# Mutating a helical minibinder against eIF3 subunit H

The starting design was a 65-residue, three-helix minibinder that could not be placed on its target with any certainty. That target was Aspergillus eukaryotic translation initiation factor 3 subunit H, possibly just one domain of it. All structures and outcomes here were predicted by computer, and none was checked experimentally.

Target: MAEKEVSVPLPLATIKVEALVVMKIIKHCSQTFPTTATGSIVGMDAASGLEVTNCFPFPVVEVPAESHFDNAAANPAAAAPRAKANAAYQAEMIRMLREVNVDANNVGWYTSANMGNFVNMNVIENQFFYQKEMNERTVALVHDVSRSAQGSLSLRAFRLSPKFMTAFKENKFTSDELQKSNLRFQDIFVELPVEIHNSHLITSFLHQLQCPSQSAPADLPPSLAALESGPFIKDNVLAPNFDNLALSIDPFLEKNCDLLLDSIETHHTETNNYQYYQRSLAREQTKITNWQNKRKQENASRAALKQPLLPEDEWQRLFKLPQEPSRLETMLNSRQVEQYARQVDSFVSATTGKMFAVKGNLLPGETAK

Starting binder: PEEEEIKSIIRELVVIVERSTDRGEIIEVLIVLVRILKTTKDPEVRVLILRAISVVVKRILEIIK

Backbone model:
Amino acid sequence: MAEKEVSVPLPLATIKVEALVVMKIIKHCSQTFPTTATGSIVGMDAASGLEVTNCFPFPVVEVPAESHFDNAAANPAAAAPRAKANAAYQAEMIRMLREVNVDANNVGWYTSANMGNFVNMNVIENQFFYQKEMNERTVALVHDVSRSAQGSLSLRAFRLSPKFMTAFKENKFTSDELQKSNLRFQDIFVELPVEIHNSHLITSFLHQLQCPSQSAPADLPPSLAALESGPFIKDNVLAPNFDNLALSIDPFLEKNCDLLLDSIETHHTETNNYQYYQRSLAREQTKITNWQNKRKQENASRAALKQPLLPEDEWQRLFKLPQEPSRLETMLNSRQVEQYARQVDSFVSATTGKMFAVKGNLLPGETAK
Amino acid sequence: PEEEEIKSIIRELVVIVERSTDRGEIIEVLIVLVRILKTTKDPEVRVLILRAISVVVKRILEIIK
Repeated sequence: MAEKEVSVPLPLATIKVEALVVMKIIKHCSQTFPTTATGSIVGMDAASGLEVTNCFPFPVVEVPAESHFDNAAANPAAAAPRAKANAAYQAEMIRMLREVNVDANNVGWYTSANMGNFVNMNVIENQFFYQKEMNERTVALVHDVSRSAQGSLSLRAFRLSPKFMTAFKENKFTSDELQKSNLRFQDIFVELPVEIHNSHLITSFLHQLQCPSQSAPADLPPSLAALESGPFIKDNVLAPNFDNLALSIDPFLEKNCDLLLDSIETHHTETNNYQYYQRSLAREQTKITNWQNKRKQENASRAALKQPLLPEDEWQRLFKLPQEPSRLETMLNSRQVEQYARQVDSFVSATTGKMFAVKGNLLPGETAK
Repeated sequence: PEEEEIKSIIRELVVIVERSTDRGEIIEVLIVLVRILKTTKDPEVRVLILRAISVVVKRILEIIK
């Protein structure tokens, strides 16, 4: 029998979240939808694991168009990054909690997501700030609002990986640097296990959220079997209410397609910026090659005249190659496009299968594309 | 007859996407398909659009890898 001295990797520290905290996060994210909700989580970071005991939302900052007066006003607090302002608010709230004899430590923050769209530059920058400037053990809790509508709880915990922290601190995201560090999209965050205390209450709460169907169209047939069984087909073919059939497009699909188009537009912009860099690089390389050829011809003439040769590496001082733009946003945007596309494809496959099962025959032309 | 014309256009857009190597062309087809999806009420057109969108997103996945 093979002896296994291979130690099982120690489990990642478990994040214990009180049920009340989860309910407060879900409520805040639902009430704020479609705008991203963020807030603070506080609790205790013990050797046995991190416990989240309370949370509170970050204040909403209304920034009017006149906020561009920051340079004219010379107000440093007004110019502070949002993450820094939120951290200052969190510290003040923790100070007030301690004044009333409630032990609370900053353990992280939470954010909402929609359709899994939480790995973006804003989330990365906020988490990087917390891990660099406050506590390396800071945790981000992500609640996906789209999963709550389906009756399942989505609450996941993440931390930036040390590999990514190093790369982001030094801004090393050129193609060569990413290849050398082997930094991929899945290496950006480390997921931490989440345990929810009193999760039964959460399940009951989510059922309450799923009961709002008060604006459904009233003229849809009671079932698709009733549609197929005769009176609806015979009497309603000429004046059907197509908006109310089960074939109506889920707002989920329409929103996901809009998000997909937006992400593709961003990807286009970044591709164009990279192509501009490539053209600039090619132009400079052509200039360098021409200069090198001229220097070689001059040195050949100097050798024939027994003269000292000129250095052939002087081009390094004479020409500046353009710098490669960071590939981090390209990596994020590519995965965002892929994610939305896969969600759309999956939804289409499921919806199409339901339509074939109900109708019993194919629409004209479906055998051809 | 307007619905049959839209179906014909959708079928032509799918052919364009399947043979195209131009990213811009494929993305413009997606934009058109989503616009039709938002405005049409005909269930047959909606089914055809959904199938066309699936073809387009599979092409997009091939291009961005």

Each step mutated the template, meaning the best design so far. Residues numbered up to 65 below are the binder's, and all higher numbers are the target's.

## Step 1: R51->A + S54->R

Both residues sat on helix 3, with no reliable contacts. With these mutations, recognition of the target was predicted to continue essentially unaltered. Moving the positive charge along the helix left the placement unresolved, and the template stayed.

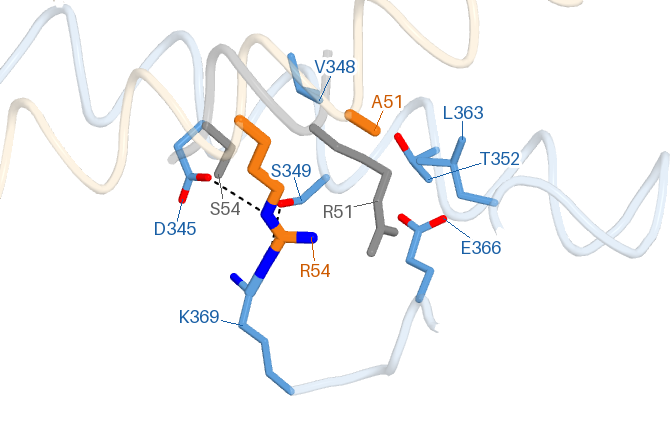
R51->A + S54->R near target D345, V348 and T352, with old side chains gray, new ones orange and target residues blue. Each close-up shows one of several predicted models, with close polar atoms joined by dashes; a bond that most other predictions lack is treated as absent in the text.

## Step 2: A52->G + L61->I

These helix 3 residues also lacked dependable partners. According to the prediction, the pair made the binder better at holding the target, and it became the template. The binder now settled into place, with I61 against E338, A341 and R342, while G52 made no consistent contact. Isoleucine's branched shape may have suited that patch, though neither mutation was tested alone.

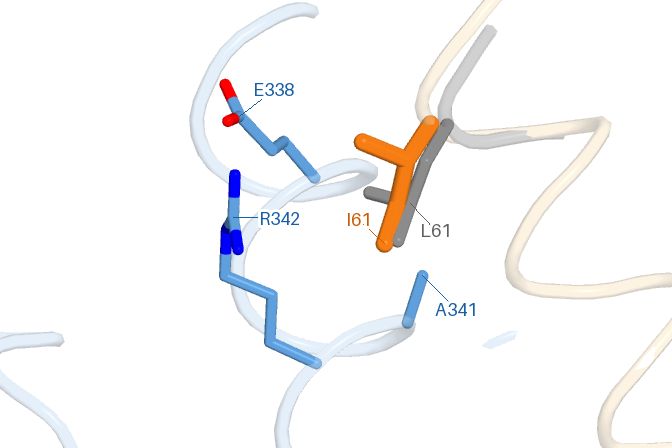
L61->I beside target E338, A341 and R342.

## Step 3: V14->A + I61->V

V14, on helix 1, had no regular partner, whereas I61 rested on E338, A341 and R342. Predicted binding dropped, so the template was kept. The placement became uncertain again. Valine may have been too short to fill the patch, or alanine may have loosened the binder's own fold.

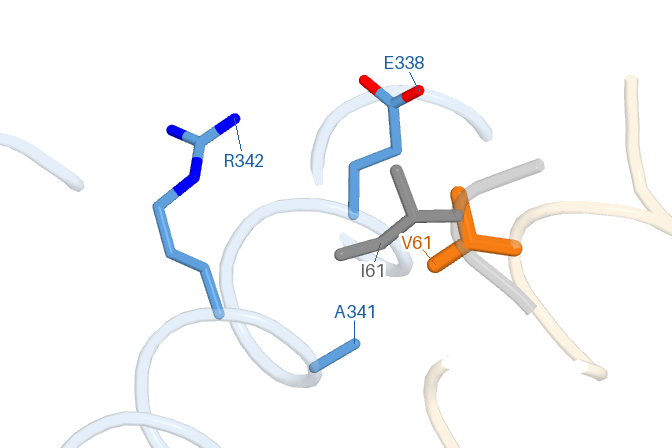
I61->V beside target E338, A341 and R342.

## Step 4: V34->I + R46->K + V47->F

V34, on helix 2, touched C257 and L261. On helix 3, R46 formed a salt bridge with D250 and V47 met M355. Modelled recognition improved, and all three mutations were carried forward. I34 kept the same partners, K46 lost the bridge, and F47 spread across T352, M355 and F356. Extra nonpolar burial plausibly outweighed the lost charge pair.

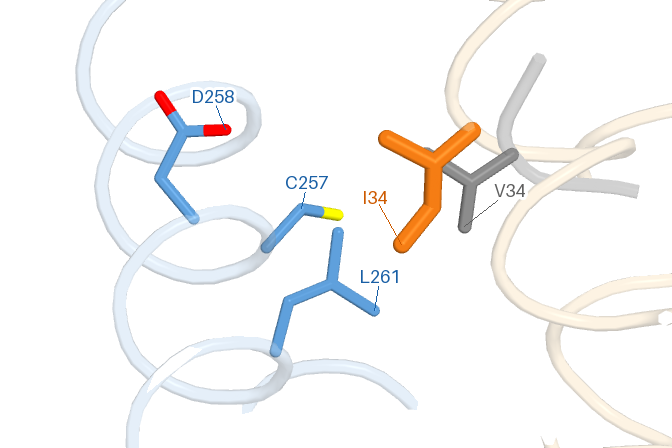
V34->I beside target C257, D258 and L261.

## Step 5: L37->F + P43->R + I64->V

L37 on helix 2 leaned on L253. On helix 3, P43 had no lasting contact and I64 lay against S334 and V337. The binder was predicted to hold the target worse, and the template stood. F37 and V64 kept those partners, R43 found none, and binder K38 even gained a salt bridge to E254. The contacts did not explain the decline.

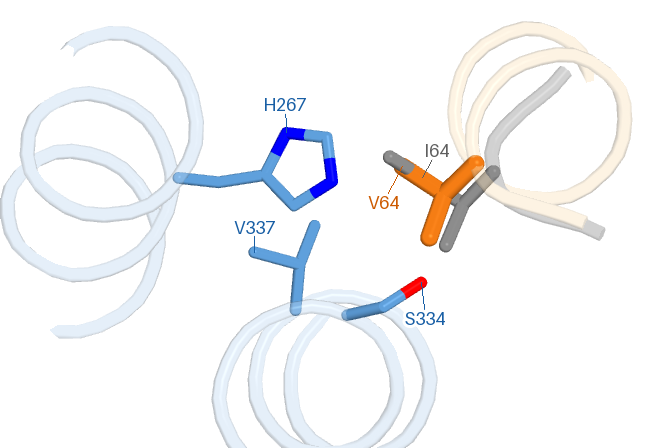
I64->V beside target H267, S334 and V337.

## Step 6: I61->F + I64->V

These neighbors near the end of helix 3 covered E338, A341 and R342 (I61) and S334 and V337 (I64). Computed binding fell steeply, and both mutations were discarded. V64 kept its partners, but F61 lost R342, and binder V57 and K58 came away from D345. The bulky ring may have wedged the helix outward, although the shorter V64 could have contributed.

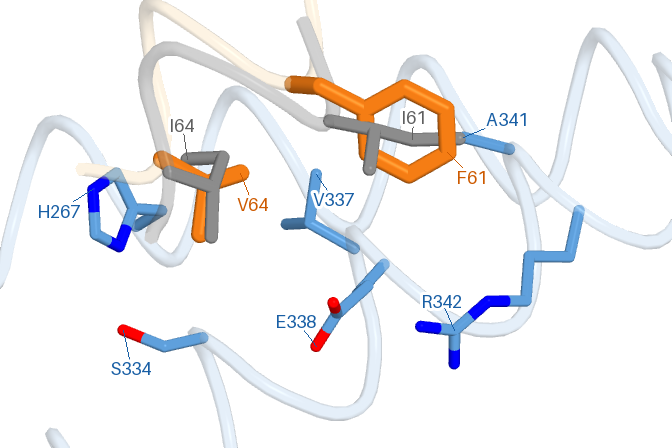
I61->F + I64->V with target S334, V337, E338, A341 and R342.

## Step 7: I31->R

I31, on helix 2, only grazed L261. With arginine there, recognition was expected to improve, and this became the template. R31 lay along L261 and formed a salt bridge with E265, while binder I27 picked up H268 and I61 lost E338. This mutation came alone, so it earned the credit. Arginine's long stem probably covered the leucine while its charged tip reached the acid.

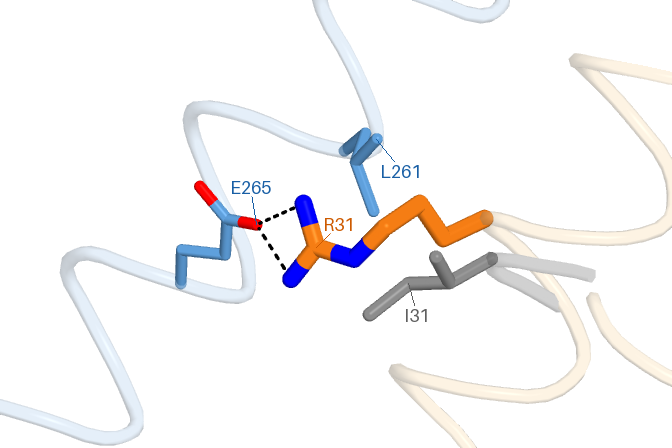
I31->R beside target L261 and E265.

## Step 8: L30->E + K46->R + I61->W

L30, on helix 2, nestled against L260 and L261, K46 brushed M355, and I61 touched A341 and R342. The prediction made this binder far worse at holding the target, leaving the template unchanged. No trustworthy placement survived. Burying a charge against two leucines is costly, and tryptophan may have crowded position 61, so either could have been responsible.

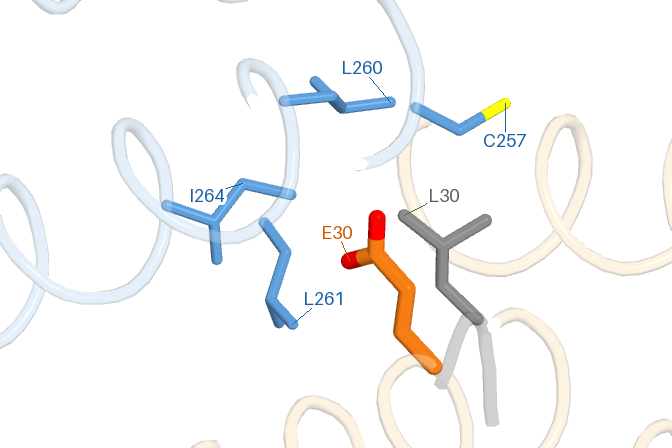
L30->E among target C257, L260, L261 and I264.

## Step 9: G24->R + L30->F

On helix 2, G24 skimmed H268 and L30 met L260 and L261. Predicted binding stayed about level, so the template remained. R24 still only skimmed H268, F30 added C257, and binder R23 gained a hydrogen bond to T271. The patch apparently tolerated a larger nonpolar residue without rewarding it.

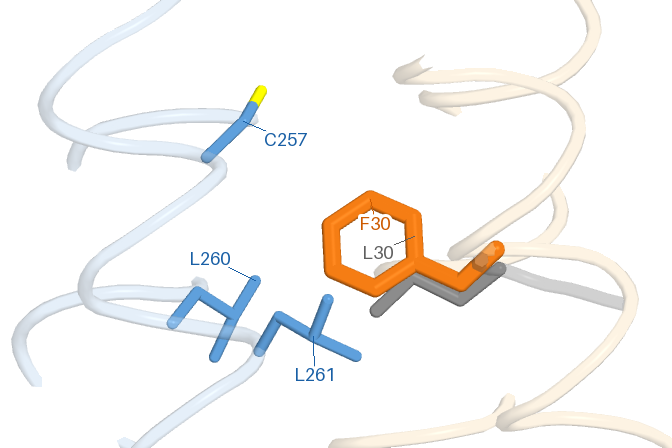
L30->F beside target C257, L260 and L261.

## Step 10: R31->K + L37->A + K46->R

R31 held L261 and E265, while L37 and K46 lightly touched L253 and M355, respectively. Recognition deteriorated in the model, and the mutations were dropped. K31 kept L261 but missed the salt bridge, A37 lost contact, and R46 just reached I249. Binder K38 also switched its bridge from D258 to E254. Lysine's shorter reach may have mattered, but so might the other changes.

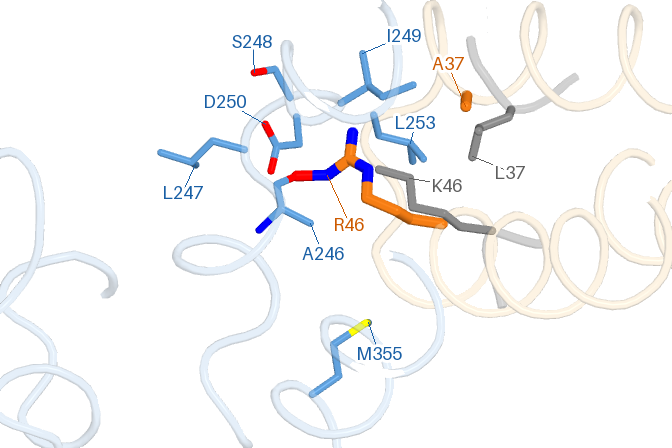
L37->A + K46->R near target I249, D250, L253 and M355.

## Step 11: E12->R + K46->R + F47->L

E12, on helix 1, had no stable partner, K46 brushed M355, and F47 covered T352, M355 and F356. The binder was predicted to be no better or worse at holding the target, and the template was retained. R12 stayed unengaged, R46 recovered the D250 bridge, and L47 touched only M355. The regained charge pair may have offset the smaller nonpolar footprint.

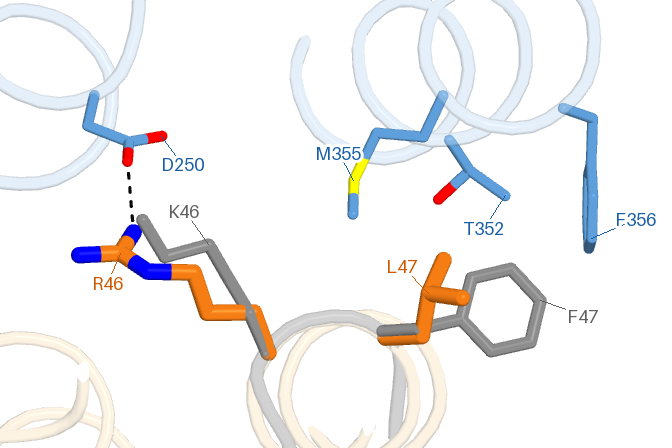
K46->R + F47->L with target D250, T352, M355 and F356.

## Step 12: R23->N + R51->M

R23, on helix 2, made glancing contact with H267, H268 and T271, while R51 had no consistent partner. Computed binding rose, making this the new template. N23 only brushed H268, and M51 settled on T352. Binder I60 gained L260 and I64 gained F185, although F47 left M355, and S54 and V57 left D345. Methionine may have suited the threonine's methyl group and helped reseat helix 3, but its effect was not separated from N23's.

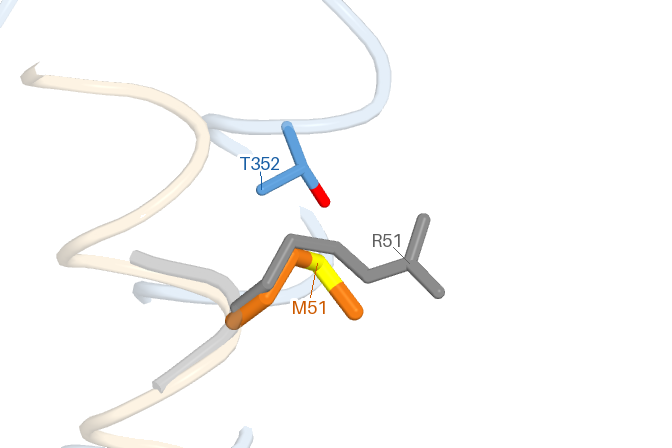
R51->M beside target T352.

## Step 13: R31->Y + F47->Y + M51->L

R31 engaged L261 and E265, and both F47 and M51 rested on T352. Predicted recognition worsened, so the template stayed. Y47 reached T352, M355 and F356, but Y31 kept only L261, L51 lost its contact, and binder I60 left L260 and I264. Those losses probably outweighed the ring's wider coverage.

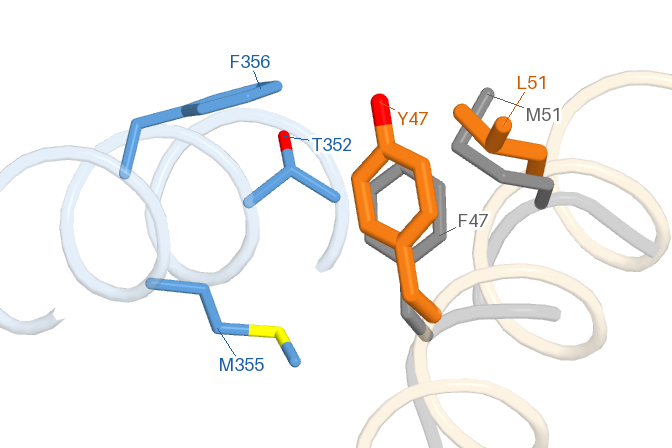
F47->Y + M51->L near target T352, M355 and F356.

## Step 14: R31->Y + V57->F

R31 lay on L261 and bridged to E265, while V57 on helix 3 fitted against A341 and V344. In the prediction, the binder held the target far worse, and the pair was rejected. Y31 lacked the bridge, F57 met A341 and R342, and the whole binder shifted, with L30 leaving L260. Y31 had accompanied a smaller decline in step 13, suggesting that the ring at 57 was too large.

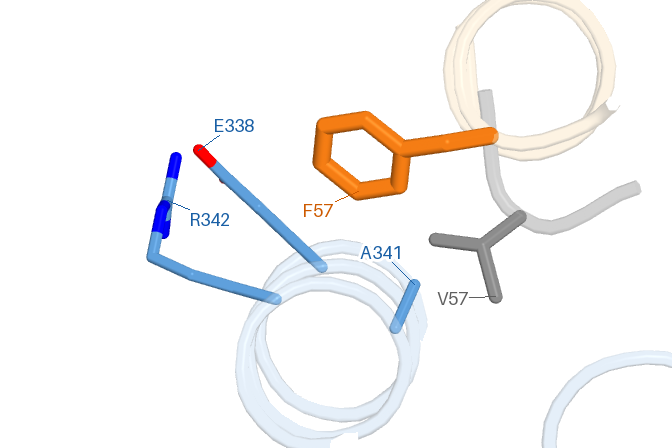
V57->F beside target E338, A341 and R342, with the old binder laid onto the new pose.

## Step 15: R31->V + I53->V

R31 had the same two partners, and I53 on helix 3 lightly met C257, V344 and V348. Modelled binding dropped sharply, and the template was kept. V31 retained only L261, and V53 no longer reached V348. Binder L30 also lost L260, I34 lost L261 and F47 lost T352. Removing the bridge while shortening both side chains likely loosened the two helices' grip.

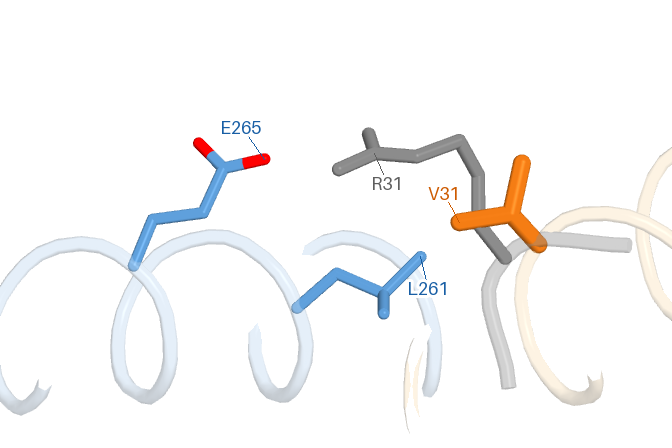
R31->V beside target L261 and E265.

## What this target wanted

The best design came from step 12 and carried R23->N + I31->R + V34->I + R46->K + V47->F + R51->M + A52->G + L61->I. It had a confidently modelled interface and was predicted to bind far better than the start.

Final binder: PEEEEIKSIIRELVVIVERSTDNGEIIEVLRVLIRILKTTKDPEVKFLILMGISVVVKRIIEIIK

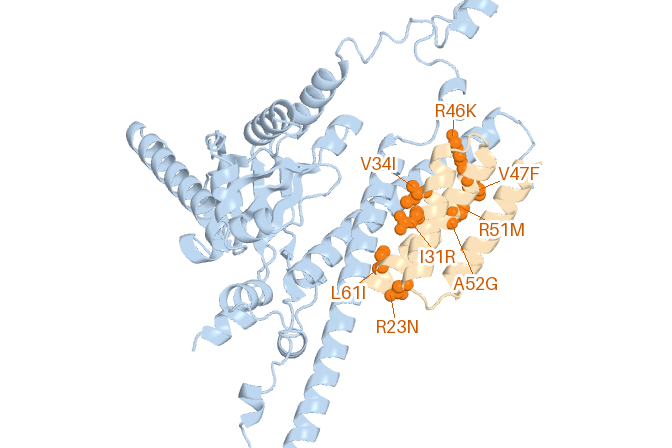
The final complex, target pale blue and binder pale orange, with side chains that differ from the start as orange spheres.

The predictions favored two largely nonpolar helix faces against the target's helices. On helix 2, I27, L30 and I34 covered the stripe formed by C257, L260, L261, I264 and H268. Positive side chains flanked it, with R31 bridging to E265 and K38 to D258. Arginine at 31 had the clearest support: it helped alone, and every variant replacing it lost the bridge and fared worse, albeit alongside other mutations.

On helix 3, the predictions favored substantial nonpolar residues around target T352, supplied by F47, L50 and M51. Farther along they favored compact branched ones: V57 and I61 at A341, I60 at L260 and I264, and I64 at F185 and V337.

Judging from combined mutations, the changes to avoid were aromatic rings at 57 or 61, an acid at 30, and trimming isoleucine to valine at 53, 61 or 64.